Client: Which surface does this antibody Fv cover on its target, a HicA family toxin from the Terrabacteria group?

Target: MGRREKLLARIRNNPKGVRFEDLTKLLEWYGFELKRVKGSHHAYTRGCHNLIVPKRKPHLHSYVVKDALKILDELLEDEEDG

Starting Fv: VH: QVQLVQSGAEVKKPGSSVKVSCKASGGRLSSSQISWVRQAPGQGLEWMGWIGVSRGNTNYAQKFQGRVIITADESSNTAYMELNSLKSEDTAVYYCAKPYIQRPDDDSPAIYINLAIWGQGTMVTVSS VL: DIVLTQTPLSLPVSLGDQASISCRSSQSLQNVEGKNFLHWYLQKPGQSPKLLIYKASNRLSGVPDRFSGSGSGTDFTLKISRVEAEDLGVYFCSQDLQNGPYTFGAGTKLELK

In silico complex, binder last:
């Protein structure tokens, strides 16, 4: 199991305990790009998928994490060769 | 490899509509964003909009807002672009395009490469 | 919308020449992490555009190493070290900094003298 899959599993198991740096690393590993930053709001985009990740300590709001996981689950149902 | 195959050329009268199809083979469209880009004869490329296939959300270029409708049918693996109220200025080749996701290995970030795979184009001629 | 200005619009060459094409953006195409959302395409007559370079400097697989992209922010360059007949056509820069609108330069026609 690679580092990306281990991070995903950890975040799935405890969405209330997720740091900003962990979620944004996960998003980048799945091809999201940071497009804009306005205040604490970090806009991550991959094509038609857009997520606003408000930076917050010690942990992100769990709804932000759950929204991200829902998108990643959708992407993982598809497999692209290449 | 994923390929995009578009419907054939069309000749249309002003005031009518055209609907161009874009079918994927060798892969699914379901998680993809499909963009439509046109090119008038001897001119540059003009982005018209995109659709997120699975969610059905769209983003249209302001110039085409109200005249363009982009749709997708996951069951047929096909995206569509409909342009209404055609004018002679709409004479162009219409392309669909999709991203390519490169995954070097399991421990590296995926690389999202937008507008990487293009259909062959569909000529739409609007003449009186 | 972000305007991309290409120069020159026509670039006559002999085979074996070095070619250089410029793309200037009305706004920075760089995100906060330093990535540049500028891409280069070649379109041959009667064909769809083909992606050559993504994110300013990365060659797509199968693109010969005589093609190189450089630049950042608002100023970008595509170079061809030794032009071959298969390189003739129209080159476009494009940007996708935001999730729309996407924009293209007007194109540079690389053609024989």

Consultant: It spans the helix bearing Arg3 and Arg4, the helix end at Trp29 and Tyr30, the strand around Leu34 and Lys35, the turn at Gly47 and Cys48, and the acidic stretch around Glu74 and Asp78. All structures and outcomes here are a model's predictions, plausible but untested by experiment. Numbering is sequential along each chain. HC and LC mark the antibody's heavy and light chains, and unmarked residues are the target's.

Client: What does HC Q102L + D107N do, in CDR-H3?

Consultant: It is computed to be favorable and becomes the working design. HC Asn107 still packs against Arg3, though it gives up the aspartate's hydrogen bond to that backbone. HC 102 makes no lasting contact as either residue. Nearby, HC Tyr100 and the HC Ile101 backbone now engage Asp81, so the benefit may be indirect.

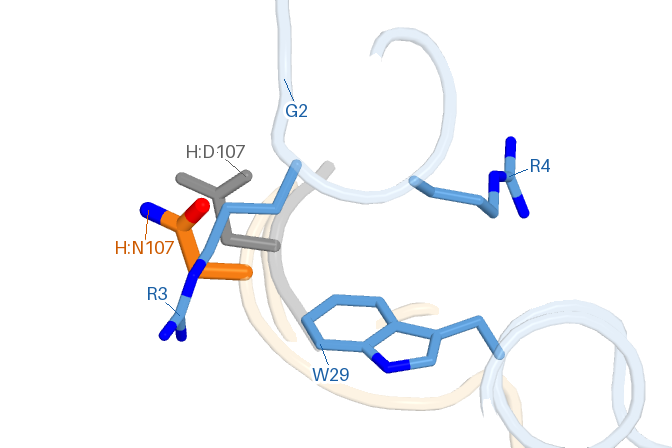
HC D107N near Arg3 and Arg4, with the old side chain gray, the new one orange and target residues blue. Each close-up shows one of several predicted models, with close polar atoms joined by dashes; only those that persist from model to model count as bonds in the text.

Client: And HC R55F + R103M?

Consultant: That pair is computed to be unfavorable. In CDR-H2, HC Phe55 lies against His49 and Glu74, but lacks arginine's charge to complement the acid. HC Met103 only grazes Arg4, shedding a like-charge clash along with a salt bridge to Glu80. The new Asp81 contacts vanish too. Removing positive charge near acidic residues may be the cost.

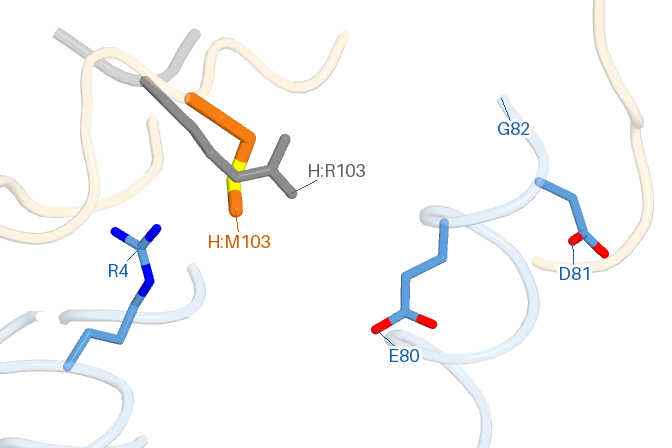
HC R103M beside Arg4, Glu80 and Asp81.

Client: What about HC A110L + LC L97F?

Consultant: The result is computed to be favorable, and both mutations join the working design. HC Leu110 keeps alanine's backbone hydrogen bond with Trp29 and its packing on Tyr30, while the longer side chain also reaches Arg4. In CDR-L3, LC Phe97 preserves a backbone bond to Lys35. Elsewhere, LC Lys35 gains a salt bridge to the target's Glu33. Fuller packing plausibly helps, though neither mutation is tested alone.

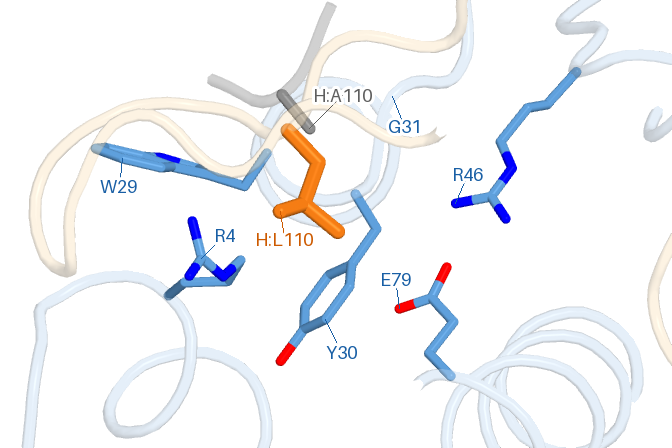
HC A110L among Arg4, Trp29 and Tyr30.

Client: How does HC S30E + LC D96S fare?

Consultant: It is computed to be neutral, so the working design stands. In CDR-H1, HC Glu30 trades serine's hydrogen bond to Asp78 for packing that puts like charges together. LC Ser96 makes a backbone bond to Lys35, which the aspartate hardly reaches. These effects may cancel.

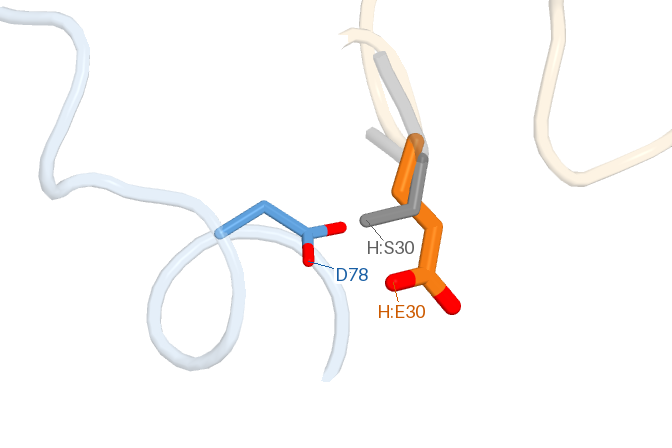
HC S30E next to Asp78.

Client: Next, LC E33K + F97L?

Consultant: No real change is computed. In CDR-L1, LC Glu33 sits near the target's acidic Glu28 and Glu33, and lysine replaces that repulsion with a salt bridge to Glu28. LC Leu97 retains the backbone bond to Lys35. Better charge matching brings no net gain here, perhaps offset by the return to leucine.

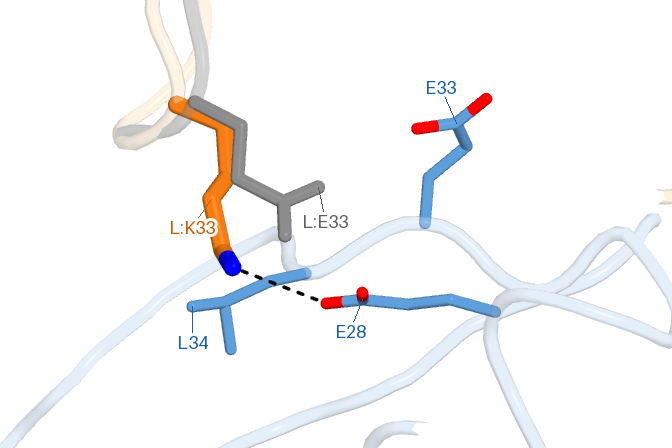
LC E33K facing the target's Glu28, Glu33 and Leu34.

Client: Does HC N57L + L110I matter?

Consultant: The design is computed to be about level with the working one. HC 57 only brushes Cys48 either way. HC Ile110 reproduces leucine's contacts with Arg4, Trp29 and Tyr30, suggesting that either branching pattern fits.

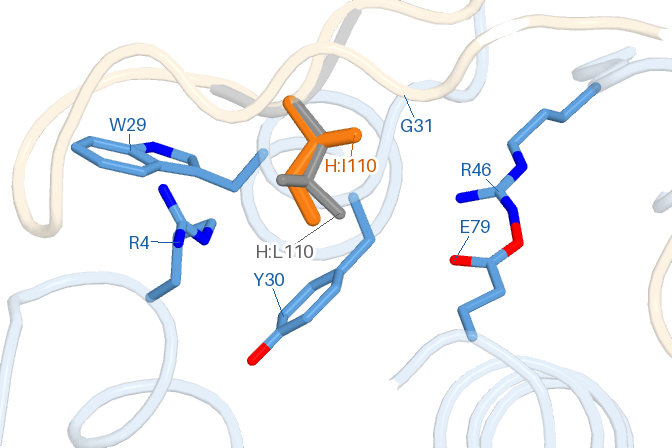
HC L110I against Arg4, Trp29 and Tyr30.

Client: What happens with HC S108D + LC V32G?

Consultant: This is computed to be unfavorable. HC Asp108 holds the same backbone bond to Arg4 as serine, adding no salt bridge. LC Gly32 has no side chain to replace valine's packing on Leu34. That lost hydrophobic contact is a plausible cause, although HC Gln33 also lets go of Cys48.

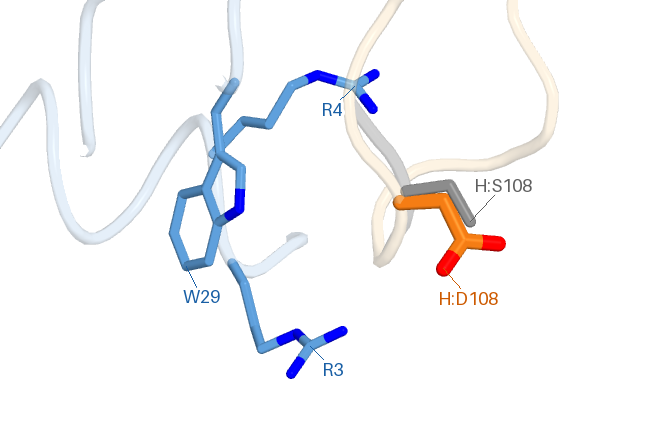
HC S108D near Arg3, Arg4 and Trp29.

Client: And LC N31S + E33Q?

Consultant: Together they are computed to be favorable, and the working design takes both. LC Ser31 gives up asparagine's hydrogen bond to the Leu34 backbone and rests against Lys35. LC Gln33 now supplies a bond to that backbone, plus one to Glu28, without glutamate's repulsion. LC Phe97 also settles onto Lys35. The loop seems to fit the strand better, though the credit cannot be divided.

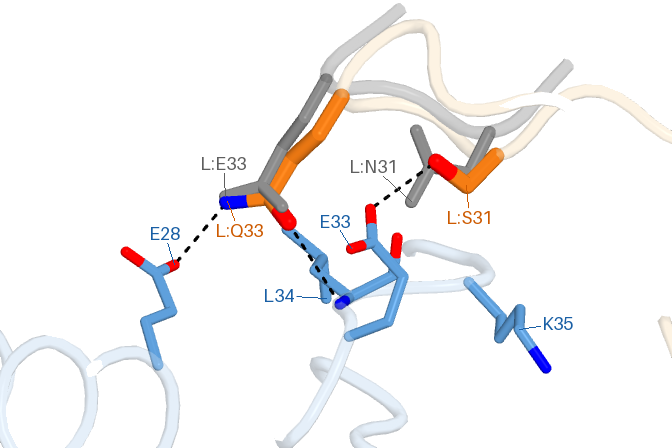
LC N31S + E33Q along the target's Glu28, Leu34 and Lys35.

Client: What of HC R103A + D106P?

Consultant: The computed effect is negligible. HC Ala103 removes a positive charge near Arg4 but touches nothing steadily. HC Pro106 loses aspartate's packing on Gly2 while keeping the backbone bond with Arg3, so that link apparently needs no acidic side chain.

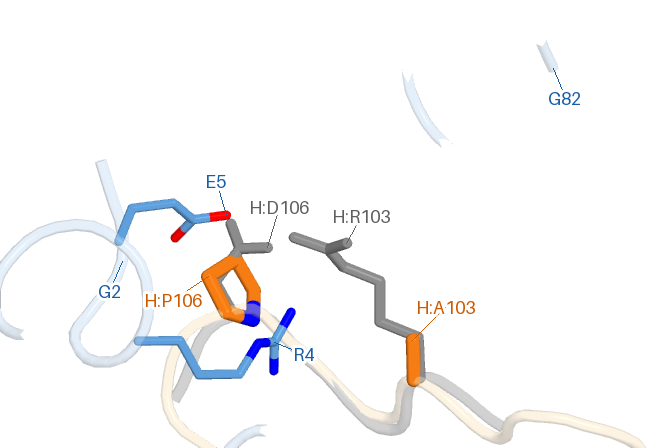
HC R103A + D106P near Gly2, Arg4 and Glu5.

Client: How about HC I101F + LC F97S?

Consultant: That combination is computed to be strongly unfavorable. HC Phe101 packs on Arg46, but isoleucine's backbone bond to Asp81 is gone. LC Ser97 keeps the backbone bond to Lys35 without the ring's packing, and LC Ser31 and LC Val32 lose their hold on that lysine too. Weakening two separate patches may explain the size of the drop.

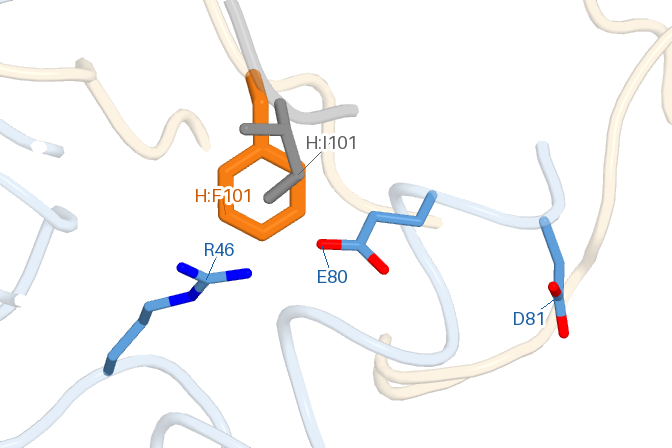
HC I101F with Arg46, Glu80 and Asp81.

Client: And HC N107Y + LC Q33K?

Consultant: They are computed to be neutral overall. HC Tyr107 leans on Arg3 as asparagine does. LC Lys33 exchanges glutamine's hydrogen bonds for a salt bridge to Glu28 and still packs on Leu34. Either arrangement appears workable, and glutamine stays.

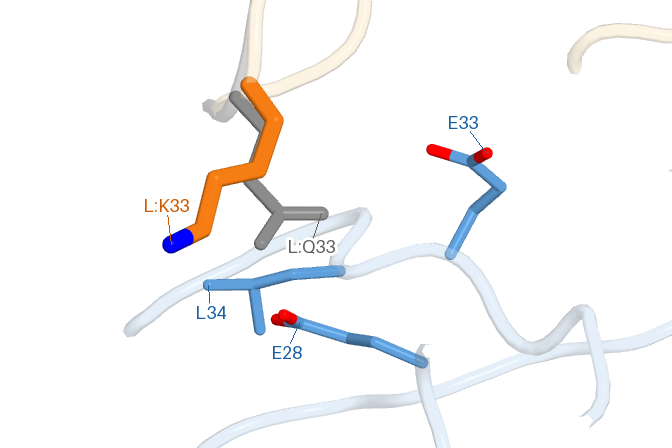
LC Q33K beside the target's Glu28, Glu33 and Leu34.

Client: What comes of HC S30E + I101F?

Consultant: An unfavorable result is computed. HC Glu30 loses serine's bond to Asp78 and scarcely meets the target. HC Phe101 again swaps the Asp81 bond for packing on Arg46, and HC residues 105 to 107 lose contacts with Arg3 and Arg4. Since HC S30E is tolerated in an earlier pairing, suspicion falls on the phenylalanine, whose bulk may displace the loop.

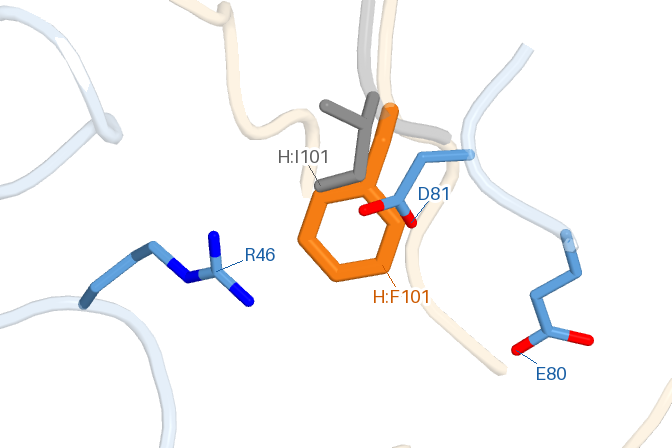
HC I101F near Arg46 and Asp81.

Client: What does HC Q33H + N107Y give?

Consultant: It too is computed to be unfavorable. HC His33 packs on Cys48 and His49, abandoning glutamine's contact with Gly47 and its bond to the Cys48 backbone. HC Tyr107 keeps the Arg3 contact and is tolerated earlier, so histidine is the likelier cause. That bond also disappears in some neutral designs, so the ring's fit against the turn may matter as well.

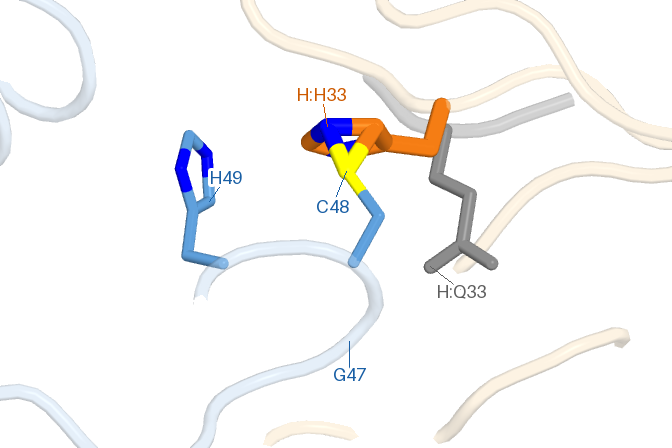
HC Q33H at Gly47, Cys48 and His49.

Client: And HC Y100F + R103G?

Consultant: Little difference is computed. HC Phe100 packs on Asp81 and Gly82, where tyrosine by now only skims Asp81. HC Gly103 removes the charge near Arg4 and forms a backbone bond with Gly82. The contacts don't explain why this brings no gain.

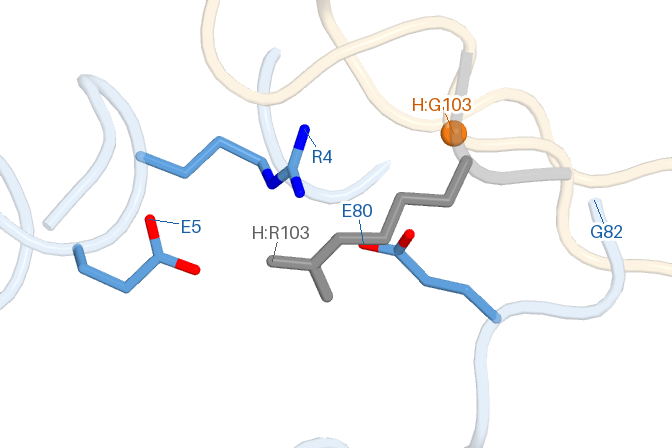
HC R103G near Arg4, Glu80 and Gly82.

Client: What about HC S31T + L110T?

Consultant: This pair is computed to be neutral. HC Thr31 adds hydrogen bonds to Asp78 but loses serine's packing on Leu75. HC Thr110 hydrogen bonds to Arg4 instead of packing on it, and keeps the Trp29 and Tyr30 contacts. HC residues 105 to 107 lose their grip on Arg3 and Arg4, possibly offsetting the new bonds.

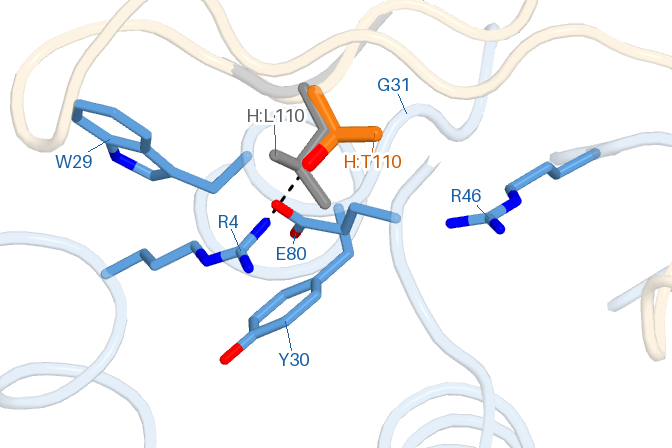
HC L110T among Arg4, Trp29 and Tyr30.

Client: Which design is best overall?

Consultant: The one carrying HC Q102L + D107N + A110L and LC N31S + E33Q + L97F. It is computed to be far more favorable than the start, with a confidently predicted interface.

Final Fv: VH: QVQLVQSGAEVKKPGSSVKVSCKASGGRLSSSQISWVRQAPGQGLEWMGWIGVSRGNTNYAQKFQGRVIITADESSNTAYMELNSLKSEDTAVYYCAKPYILRPDDNSPLIYINLAIWGQGTMVTVSS VL: DIVLTQTPLSLPVSLGDQASISCRSSQSLQSVQGKNFLHWYLQKPGQSPKLLIYKASNRLSGVPDRFSGSGSGTDFTLKISRVEAEDLGVYFCSQDFQNGPYTFGAGTKLELK

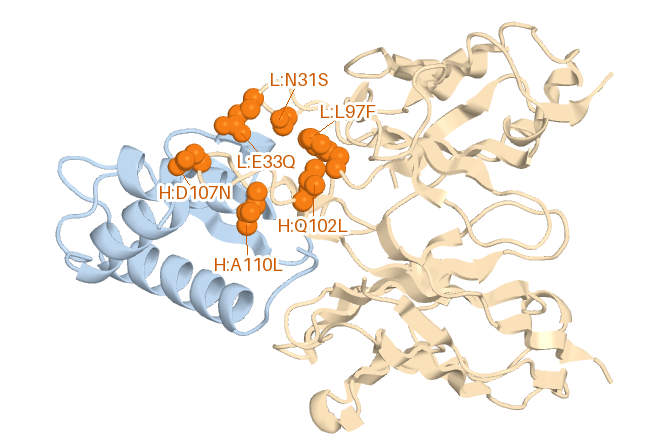
The final complex, with the target pale blue, the binder pale orange and side chains that differ from the start as orange spheres.

Client: So what does this target want from a binder?

Consultant: The predictions favor a CDR-H3 that bonds through its backbone to Arg3, Arg4, Trp29 and Asp81, with isoleucine at HC 101 and a branched side chain at HC 110 against Tyr30. Along Leu34 and Lys35, they favor hydrophobic packing from LC Val32 and LC Phe97, with serine at LC 31 and glutamine or lysine at LC 33 facing Glu28. HC Gln33 suits the Cys48 turn, small hydroxyl side chains at HC 30 and 31 suit Asp78, and HC Arg55 complements Glu74.

Although every mutation comes paired with another, the predictions argue against phenylalanine at HC 101, histidine at HC 33, stripping LC 32 or LC 97 down to a tiny residue, and losing both HC Arg55 and HC Arg103. An added salt bridge or hydrogen bond does not by itself guarantee stronger predicted binding.